The target was a SnoaL-like domain-containing protein from a Verrucomicrobiota bacterium, possibly just one domain of it. Its site spanned helix, strand and loop, mixing acidic side chains with hydrophobic ones.

Target sequence: MNEDAALSMLLRNLKHDQVYAKRISLDCVTFDTEEKTNAYFQFALRENHTAKCGGDPDTSPIVDRYRVYRASGKIEWLNAVEDNWQPYNRSRIK

The binder was a nanobody, numbered sequentially along its chain, which began as: QVQLVETGGGLVQAGGSLRLSCAASGRTSDIKTMAWFRQAPGTEREFVALIDGFGKTYYADSVKGRFVISRDNDKNMAYLQMNSLKSEDTAIYYCGAALRYVLGGLKGDDPRTYWGQGTQVTVSS

The predicted pose of the binder on its target:
Amino acid sequence: MNEDAALSMLLRNLKHDQVYAKRISLDCVTFDTEEKTNAYFQFALRENHTAKCGGDPDTSPIVDRYRVYRASGKIEWLNAVEDNWQPYNRSRIK
Amino acid sequence: QVQLVETGGGLVQAGGSLRLSCAASGRTSDIKTMAWFRQAPGTEREFVALIDGFGKTYYADSVKGRFVISRDNDKNMAYLQMNSLKSEDTAIYYCGAALRYVLGGLKGDDPRTYWGQGTQVTVSS
């Protein structure tokens, strides 16, 4: 799958599972592609500090990082506390 | 590098319509998001409309229901159809293209966004 399809699939899962519903609106984020490999796309989800969304306009903190695997469509999430990639699981993402 | 050229501005009577076009060249395959901003004399540049990489559209409240953003990725074009124009719509309209996925509003000073030189829209009463 290509980059746009990979992000579309990630977004569909995040919306369906309401991962950020108590944290940040998905209308107030950006996704940056940090890495493209033969195996996966790596995305950084960042806060978008517009006037409507609030926050310090000079900052755009990372919320989470994801990998979407090109062949399988598997999603991994970076557990920043443990510094390792884990299978996407709504209950782990806090 | 991305270059953007706006066309379609001009003088129009209140209640009338204009269609703006934005032609992108350069690194067009990296464009993820396209937007329109405008600036009237003595004001800050303000967000008008955005279309994300999936075709979802977002509008400023002041233009909702009157303006329609669209894009043609094969031609590297974005469009702004402006209907029911009002004198307060008079401004220079700027096309923007961002190299990242933006799902809501875009900041005017985003460092990953390229801007055109603008096209004047003047609405007479």
């Amino acid at each position: 799958m290509n980059e746009d399809a990979a992000l579309s699939m990630l977004l569909r899962n995040l919306k369906h599972d309401q991962v950020y519903a108590k944290r940040i609106s998905l209308d107030c984020v950006t996704f940056d592609t940090e890495e493209k490999t033969n195996a996966y796309f790596q995305f950084a989800l960042r806060e978008n500090h517009t006037a409507k969304c609030g926050g310090d306009p000079d900052t755009s903190p990372i919320v989470d990082r994801y990998r979407v695997y090109r062949a399988s469509g598997k999603i991994e999430w970076l557990n920043a506390v443990e510094d390792n990639w884990q299978p996407y699981n709504r209950s782990r993402i806090k | 590098q991305v270059q953007l050229v706006e066309t379609g501005g001009g003088l129009v009577q209140a209640g009338g319509s204009l269609r703006l076009s934005c032609a992108a060249s350069g690194r067009t395959s990296d464009i993820k998001t396209m937007a329109w901003f405008r600036q009237a004399p003595g004001t800050e540049r303000e967000f008008v409309a955005l279309i994300d990489g999936f075709g979802k559209t977002y509008y400023a409240d002041s233009v909702k229901g009157r303006f329609v953003i669209s894009r043609d990725n094969d031609k590297n074009m974005a469009y702004l159809q402006m209907n029911s124009l009002k004198s307060e719509d008079t401004a220079i309209y700027y096309c923007g293209a961002a190299l990242r996925y933006v799902l809501g509003g875009l900041k005017g000073d985003d460092p990953r966004t390229y801007w055109g030189q603008g096209t004047q829209v003047t609405v007479s009463s």

All structures and binding outcomes here were predicted by a model, and none was measured. Each mutant was made from the running best and compared with it.

The first substitution, K107R, changed a CDR3 lysine that lay against target Thr50 and hydrogen-bonded to the backbone of Pro57. The mutant was a better predicted binder and became the running best. Arginine kept both contacts and also rested on Pro57, probably helped by its broad, flat guanidinium group.

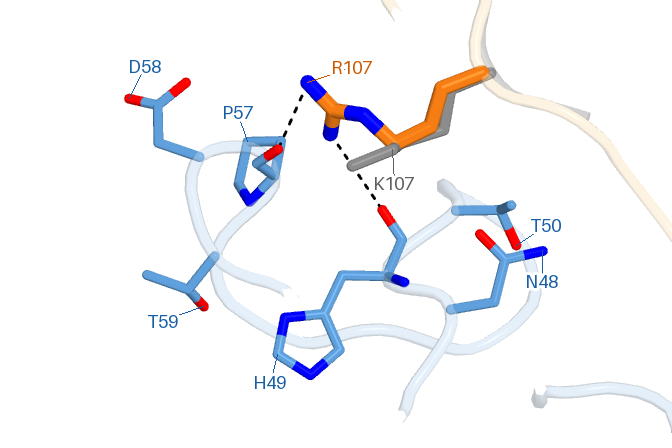
K107R beside target Thr50 and Pro57, with the old side chain gray, the new one orange and target residues blue. Each close-up shows one of several predicted models, with close polar atoms joined by dashes; the text counts only contacts that most of the models share.

In D52L+Y58H+R100V, the two CDR2 residues had lacked steady target contacts, while CDR3 Arg100 had packed against target Thr30 and Asp32. By the model, this mutant was far more likely to bind, and all three substitutions were carried forward. Val100 covered the same two residues, His58 grazed target Asp27, and Leu52 made no lasting contact. Binder Tyr101 also gained a hydrogen bond to target Glu3, and Leu103 gained packing on target Leu26. No single substitution could be credited.

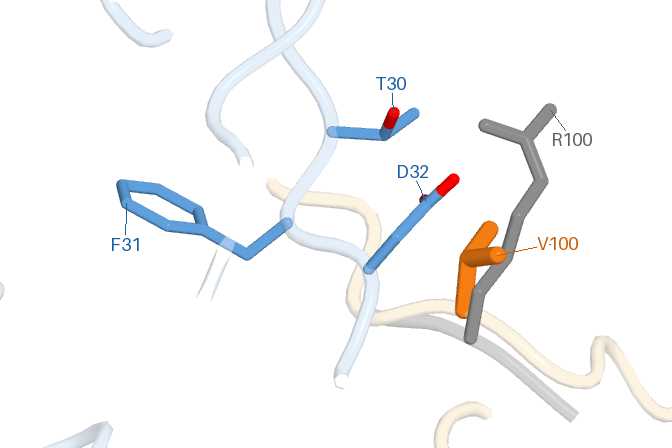
R100V beside target Thr30, Phe31 and Asp32.

F54Q+L106S+R112H replaced CDR2 Phe54, which sat on target Asp4, Leu7 and Ser8, and two CDR3 residues: Leu106, without a steady contact, and Arg112, hydrogen-bonded to target Thr30. A far poorer predicted binder resulted. Gln54 hydrogen-bonded to Ser8 but left Leu7, Ser106 stayed free, and His112 made only glancing contacts. Binder Gly105 and Arg107 also lost contacts with the target's loops, so the damage may have had several sources.

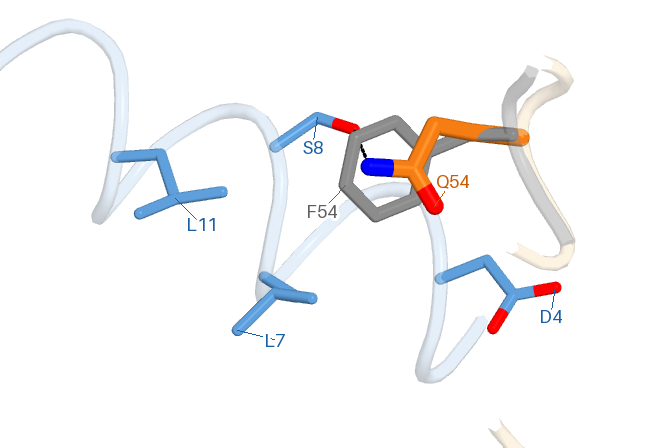
F54Q beside target Asp4, Leu7, Ser8 and Leu11.

V100Q altered the binder valine covering target Thr30 and Asp32. The predicted likelihood of binding hardly moved, and valine stayed. Glutamine packed on Thr30 alone, suggesting that neither the Asp32 contact nor a strictly hydrophobic side chain was essential.

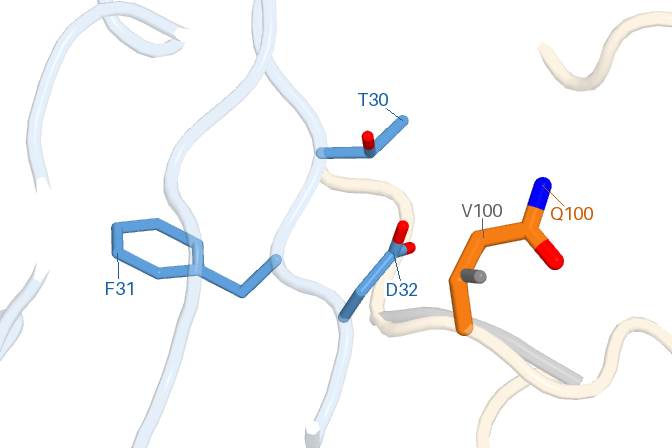
V100Q near target Thr30, Phe31 and Asp32.

L106Y enlarged a CDR3 residue with no steady partner on the target. The mutant was neither a better nor a poorer predicted binder, and was not kept. The ring only brushed target Asn48 and Thr50, presumably burying too little surface to matter.

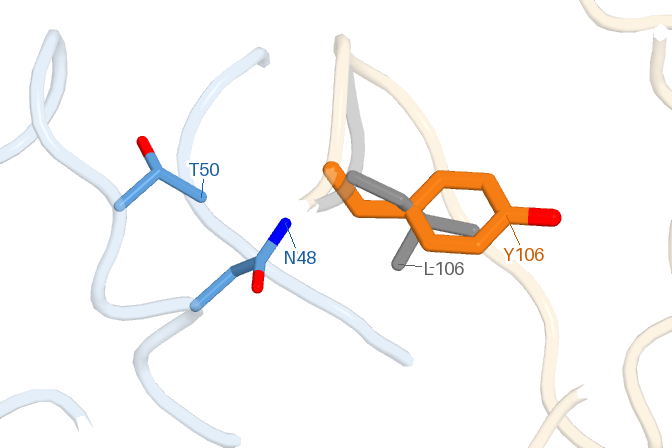
L106Y near target Asn48 and Thr50.

G53V added a side chain in CDR2, where glycine had just grazed target Asp4. The model judged this mutant less likely to bind. Valine packed on Asp4 and binder Lys32 formed a salt bridge to it, but binder Phe54 lost Asp4 and Val100 lost target Thr30. The added bulk seemed to displace existing contacts.

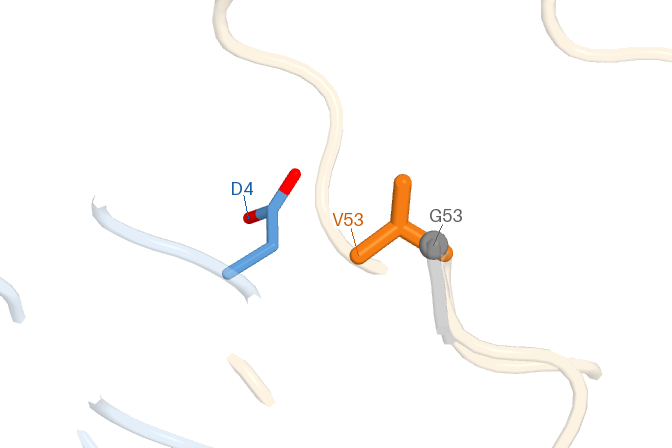
G53V beside target Asp4.

R107P exchanged the binder arginine that lay along target Thr50 and Pro57 and bonded to the latter's backbone. This made a much poorer predicted binder. Proline merely skimmed target Thr30, Asn48 and Thr50. It lacked both the reach and a hydrogen-bond donor, and may also have constrained CDR3.

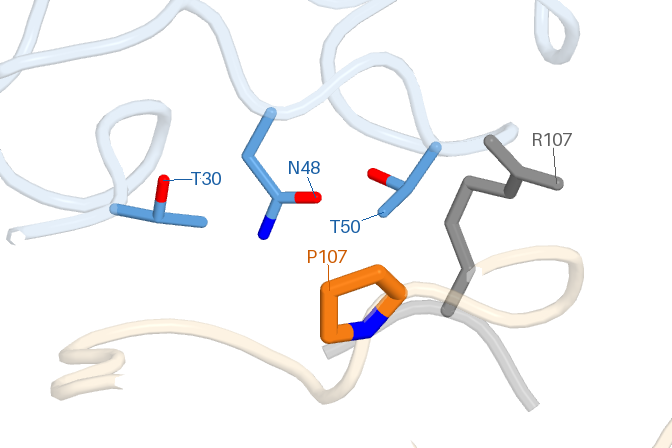
R107P near target Thr30, Asn48 and Thr50, with the old binder laid onto the new pose.

G104N changed a CDR3 glycine that shared a backbone-to-backbone hydrogen bond with target Asp27. Binding became far less likely, by the model. Asparagine packed against Asp27, but the hydrogen bond was gone. Glycine's small size and flexibility had probably let the two backbones meet.

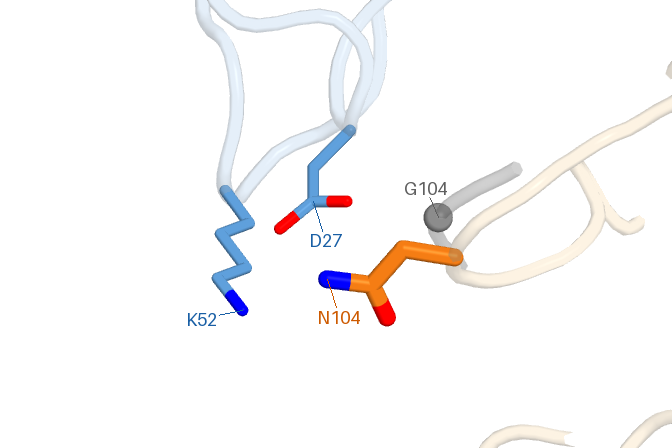
G104N near target Asp27 and Lys52.

Y101A truncated a CDR3 tyrosine that hydrogen-bonded to target Glu3 and Asp4, packed on Glu3, Leu7 and Phe31, and paired its backbone with that of Phe31. The alanine mutant was a poorer predicted binder. Of these contacts only the backbone bond survived. Tyrosine apparently suited this mixed surface, offering a ring to the hydrophobic residues and a hydroxyl to the acids.

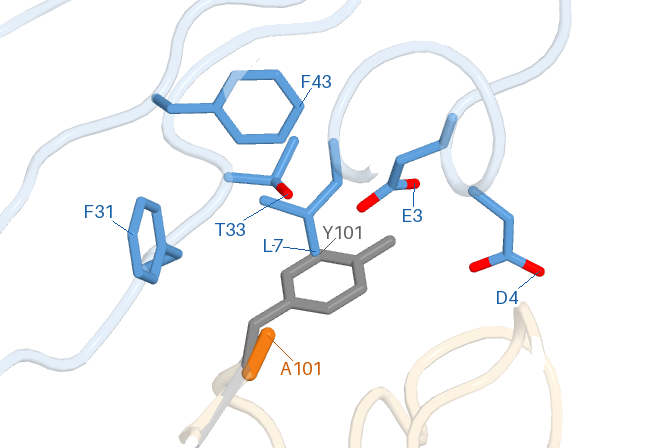
Y101A beside target Glu3, Asp4, Leu7 and Phe31.

G53F+F54I+R107V changed three binder residues: the glycine near target Asp4, the phenylalanine on Asp4, Leu7 and Ser8, and the arginine on Thr50 and Pro57. By the model, the mutant was much less likely to bind. It could not be placed reliably on the target, so its contacts were unknown. Crowding at 53 and lost reach at 107 were plausible causes, but neither was isolated.

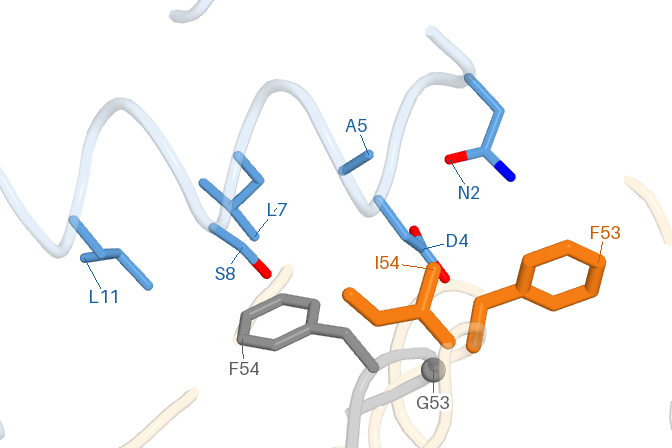
F54I and G53F near target Asp4, Leu7, Ser8 and Leu11.

H58K put a positive charge in CDR2, where histidine had lightly touched target Asp27. The result was a poorer predicted binder. Lysine nevertheless formed a salt bridge with Asp27, and binder Arg107 gained a hydrogen bond to the backbone of target His49. The contacts did not explain the decline.

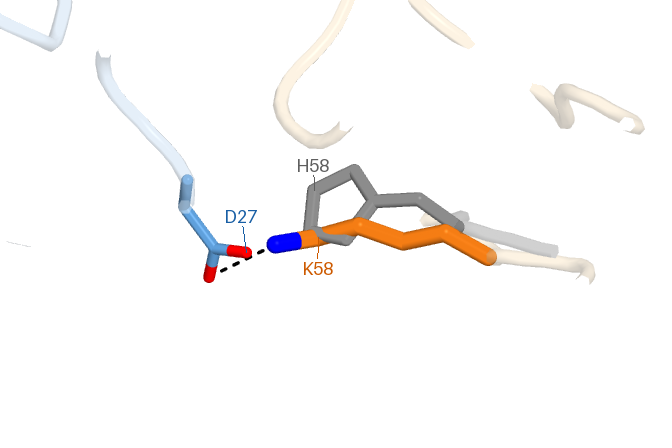
H58K beside target Asp27.

L103Y replaced the CDR3 leucine nestled among target Leu11, Leu26 and Phe31. The mutant proved a far poorer predicted binder. Tyrosine kept Leu11 and Leu26 and reached target Lys15, adding packing and a hydrogen bond, but lost Phe31. This hydrophobic patch probably fitted a compact aliphatic group better than a long, polar-tipped ring.

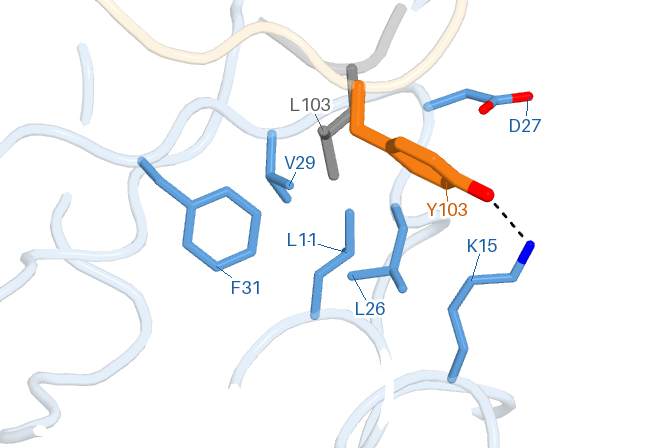
L103Y among target Leu11, Lys15, Leu26 and Phe31.

R107I substituted a branched hydrophobic residue for the binder arginine on target Thr50 and Pro57. The model found binding much less likely. Isoleucine held no steady contact, and although binder Leu106 now met Thr50, Gly105 lost its bond to target Asn48. As with proline, a short side chain without a donor seemed unable to secure this loop.

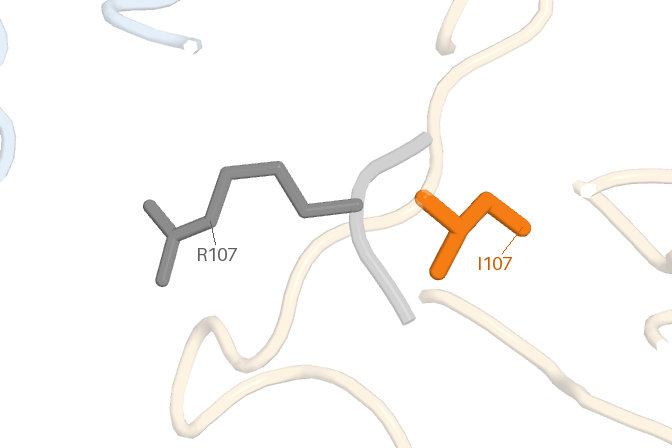
R107I with the old binder laid onto the new pose and no target residue close enough to draw.

A98V enlarged a CDR3 alanine that had no lasting target contact. This gave a better predicted binder, which became the running best. Valine made no steady contact either, while binder Lys32 gained packing on target Glu3 and Phe54 lost target Leu7. The benefit may have come from supporting CDR3 internally, though the contacts did not establish that.

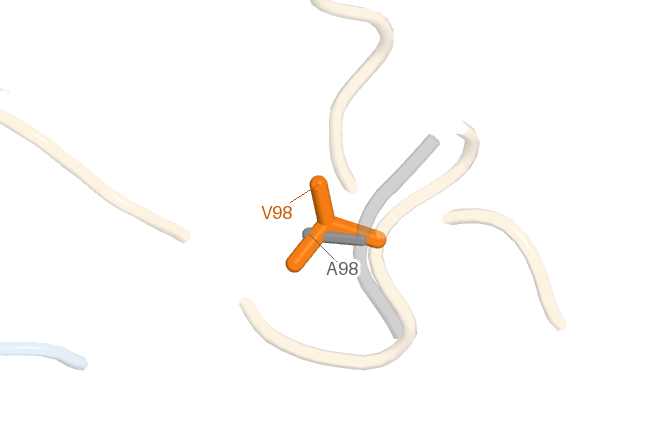
A98V, with no target residue close enough to draw.

R112V shortened a CDR3 arginine that by then only brushed target Thr30 and Asn48. The mutant was less likely to bind, by the model. Valine had no steady target contact. So small a loss explained little, although the positive charge may have complemented the acidic site from a distance.

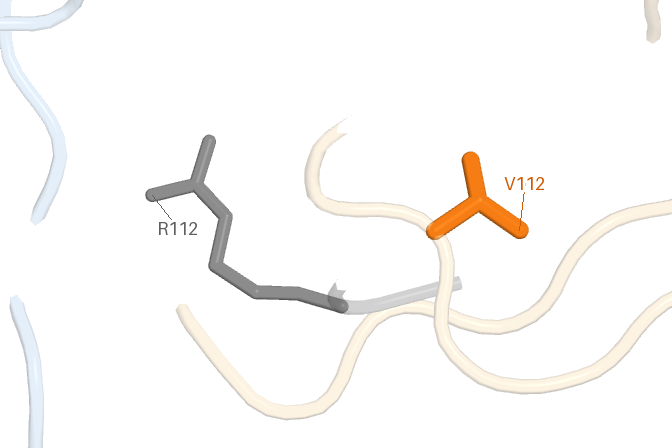
R112V with the old binder laid onto the new pose and no target residue close enough to draw.

K56R changed a CDR2 lysine that packed on target Leu11, near the like charge of target Lys15. It was about as good a predicted binder as the running best, and lysine stayed. Arginine gave up Leu11 for a salt bridge with target Asp27 while remaining near Lys15, so gain and loss may have cancelled.

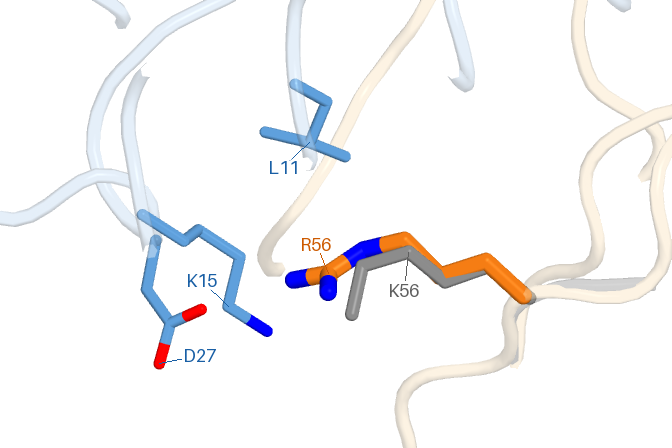
K56R among target Leu11, Lys15 and Asp27.

K32Y replaced the CDR1 lysine that packed against target Glu3 and formed a salt bridge with it, close to target Lys36. The model rated the mutant far less likely to bind and found no dependable placement for it. A bulky neutral ring could not form that salt bridge, which probably mattered more than any relief of repulsion from Lys36.

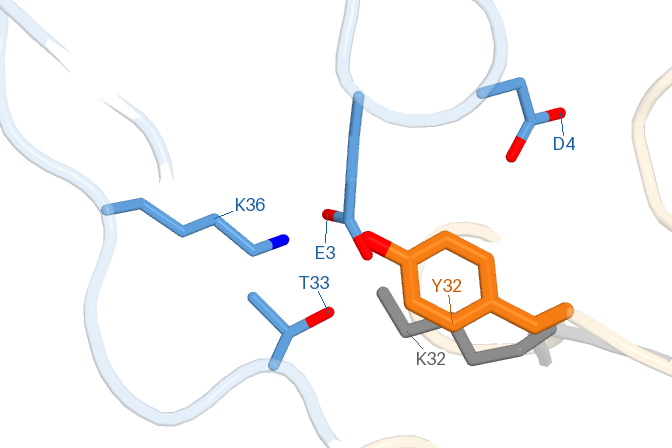
K32Y near target Glu3, Asp4 and Lys36, with the mutant laid onto the earlier design's pose.

G105N changed the CDR3 glycine whose backbone hydrogen-bonded to target Asn48. By the model, binding was about as likely as before, and glycine was retained. Asparagine preserved the bond, suggesting that this position, unlike 104, had room for a side chain.

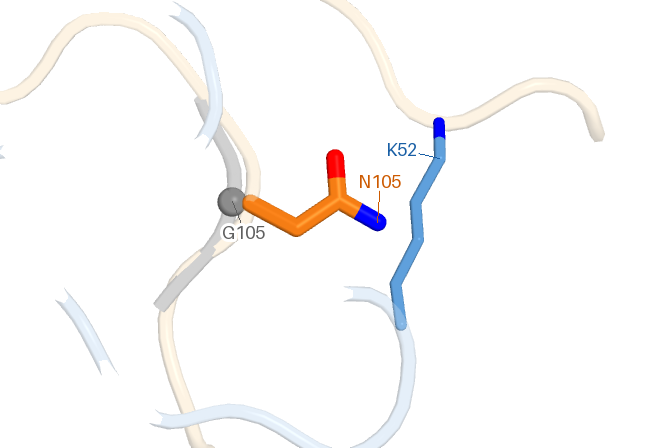
G105N near target Lys52.

The best design overall carried D52L+Y58H+A98V+R100V+K107R. It was a far better predicted binder than the starting nanobody, with a confidently modelled interface.

Final sequence: QVQLVETGGGLVQAGGSLRLSCAASGRTSDIKTMAWFRQAPGTEREFVALILGFGKTHYADSVKGRFVISRDNDKNMAYLQMNSLKSEDTAIYYCGAVLVYVLGGLRGDDPRTYWGQGTQVTVSS

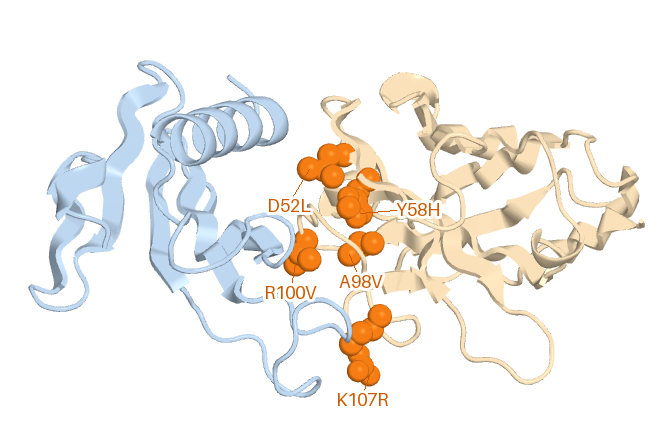
The whole final complex, with the target pale blue, the binder pale orange and side chains that differ from the start as orange spheres.

Against this target, the predictions favored a binder with lysine at 32 to pair with target Glu3, tyrosine at 101 to span target Glu3, Asp4, Leu7 and Phe31, and leucine at 103 for the patch of target Leu11, Leu26 and Phe31. Position 107 did best with a long hydrogen-bond donor, arginine above lysine, reaching target Thr50 and Pro57. Binder Phe54 covered the target helix, although it was never varied alone. Valine at 98 and arginine at 112 were preferred despite little direct contact, while binder positions 56, 100, 105 and 106 tolerated the single substitutions tried.

The predictions argued against adding bulk at binder Gly53 or Gly104, putting tyrosine at 32 or 103, truncating Tyr101, and shortening 107. A new salt bridge or hydrogen bond, as with Lys58 or Tyr103, was not enough in itself to improve predicted binding.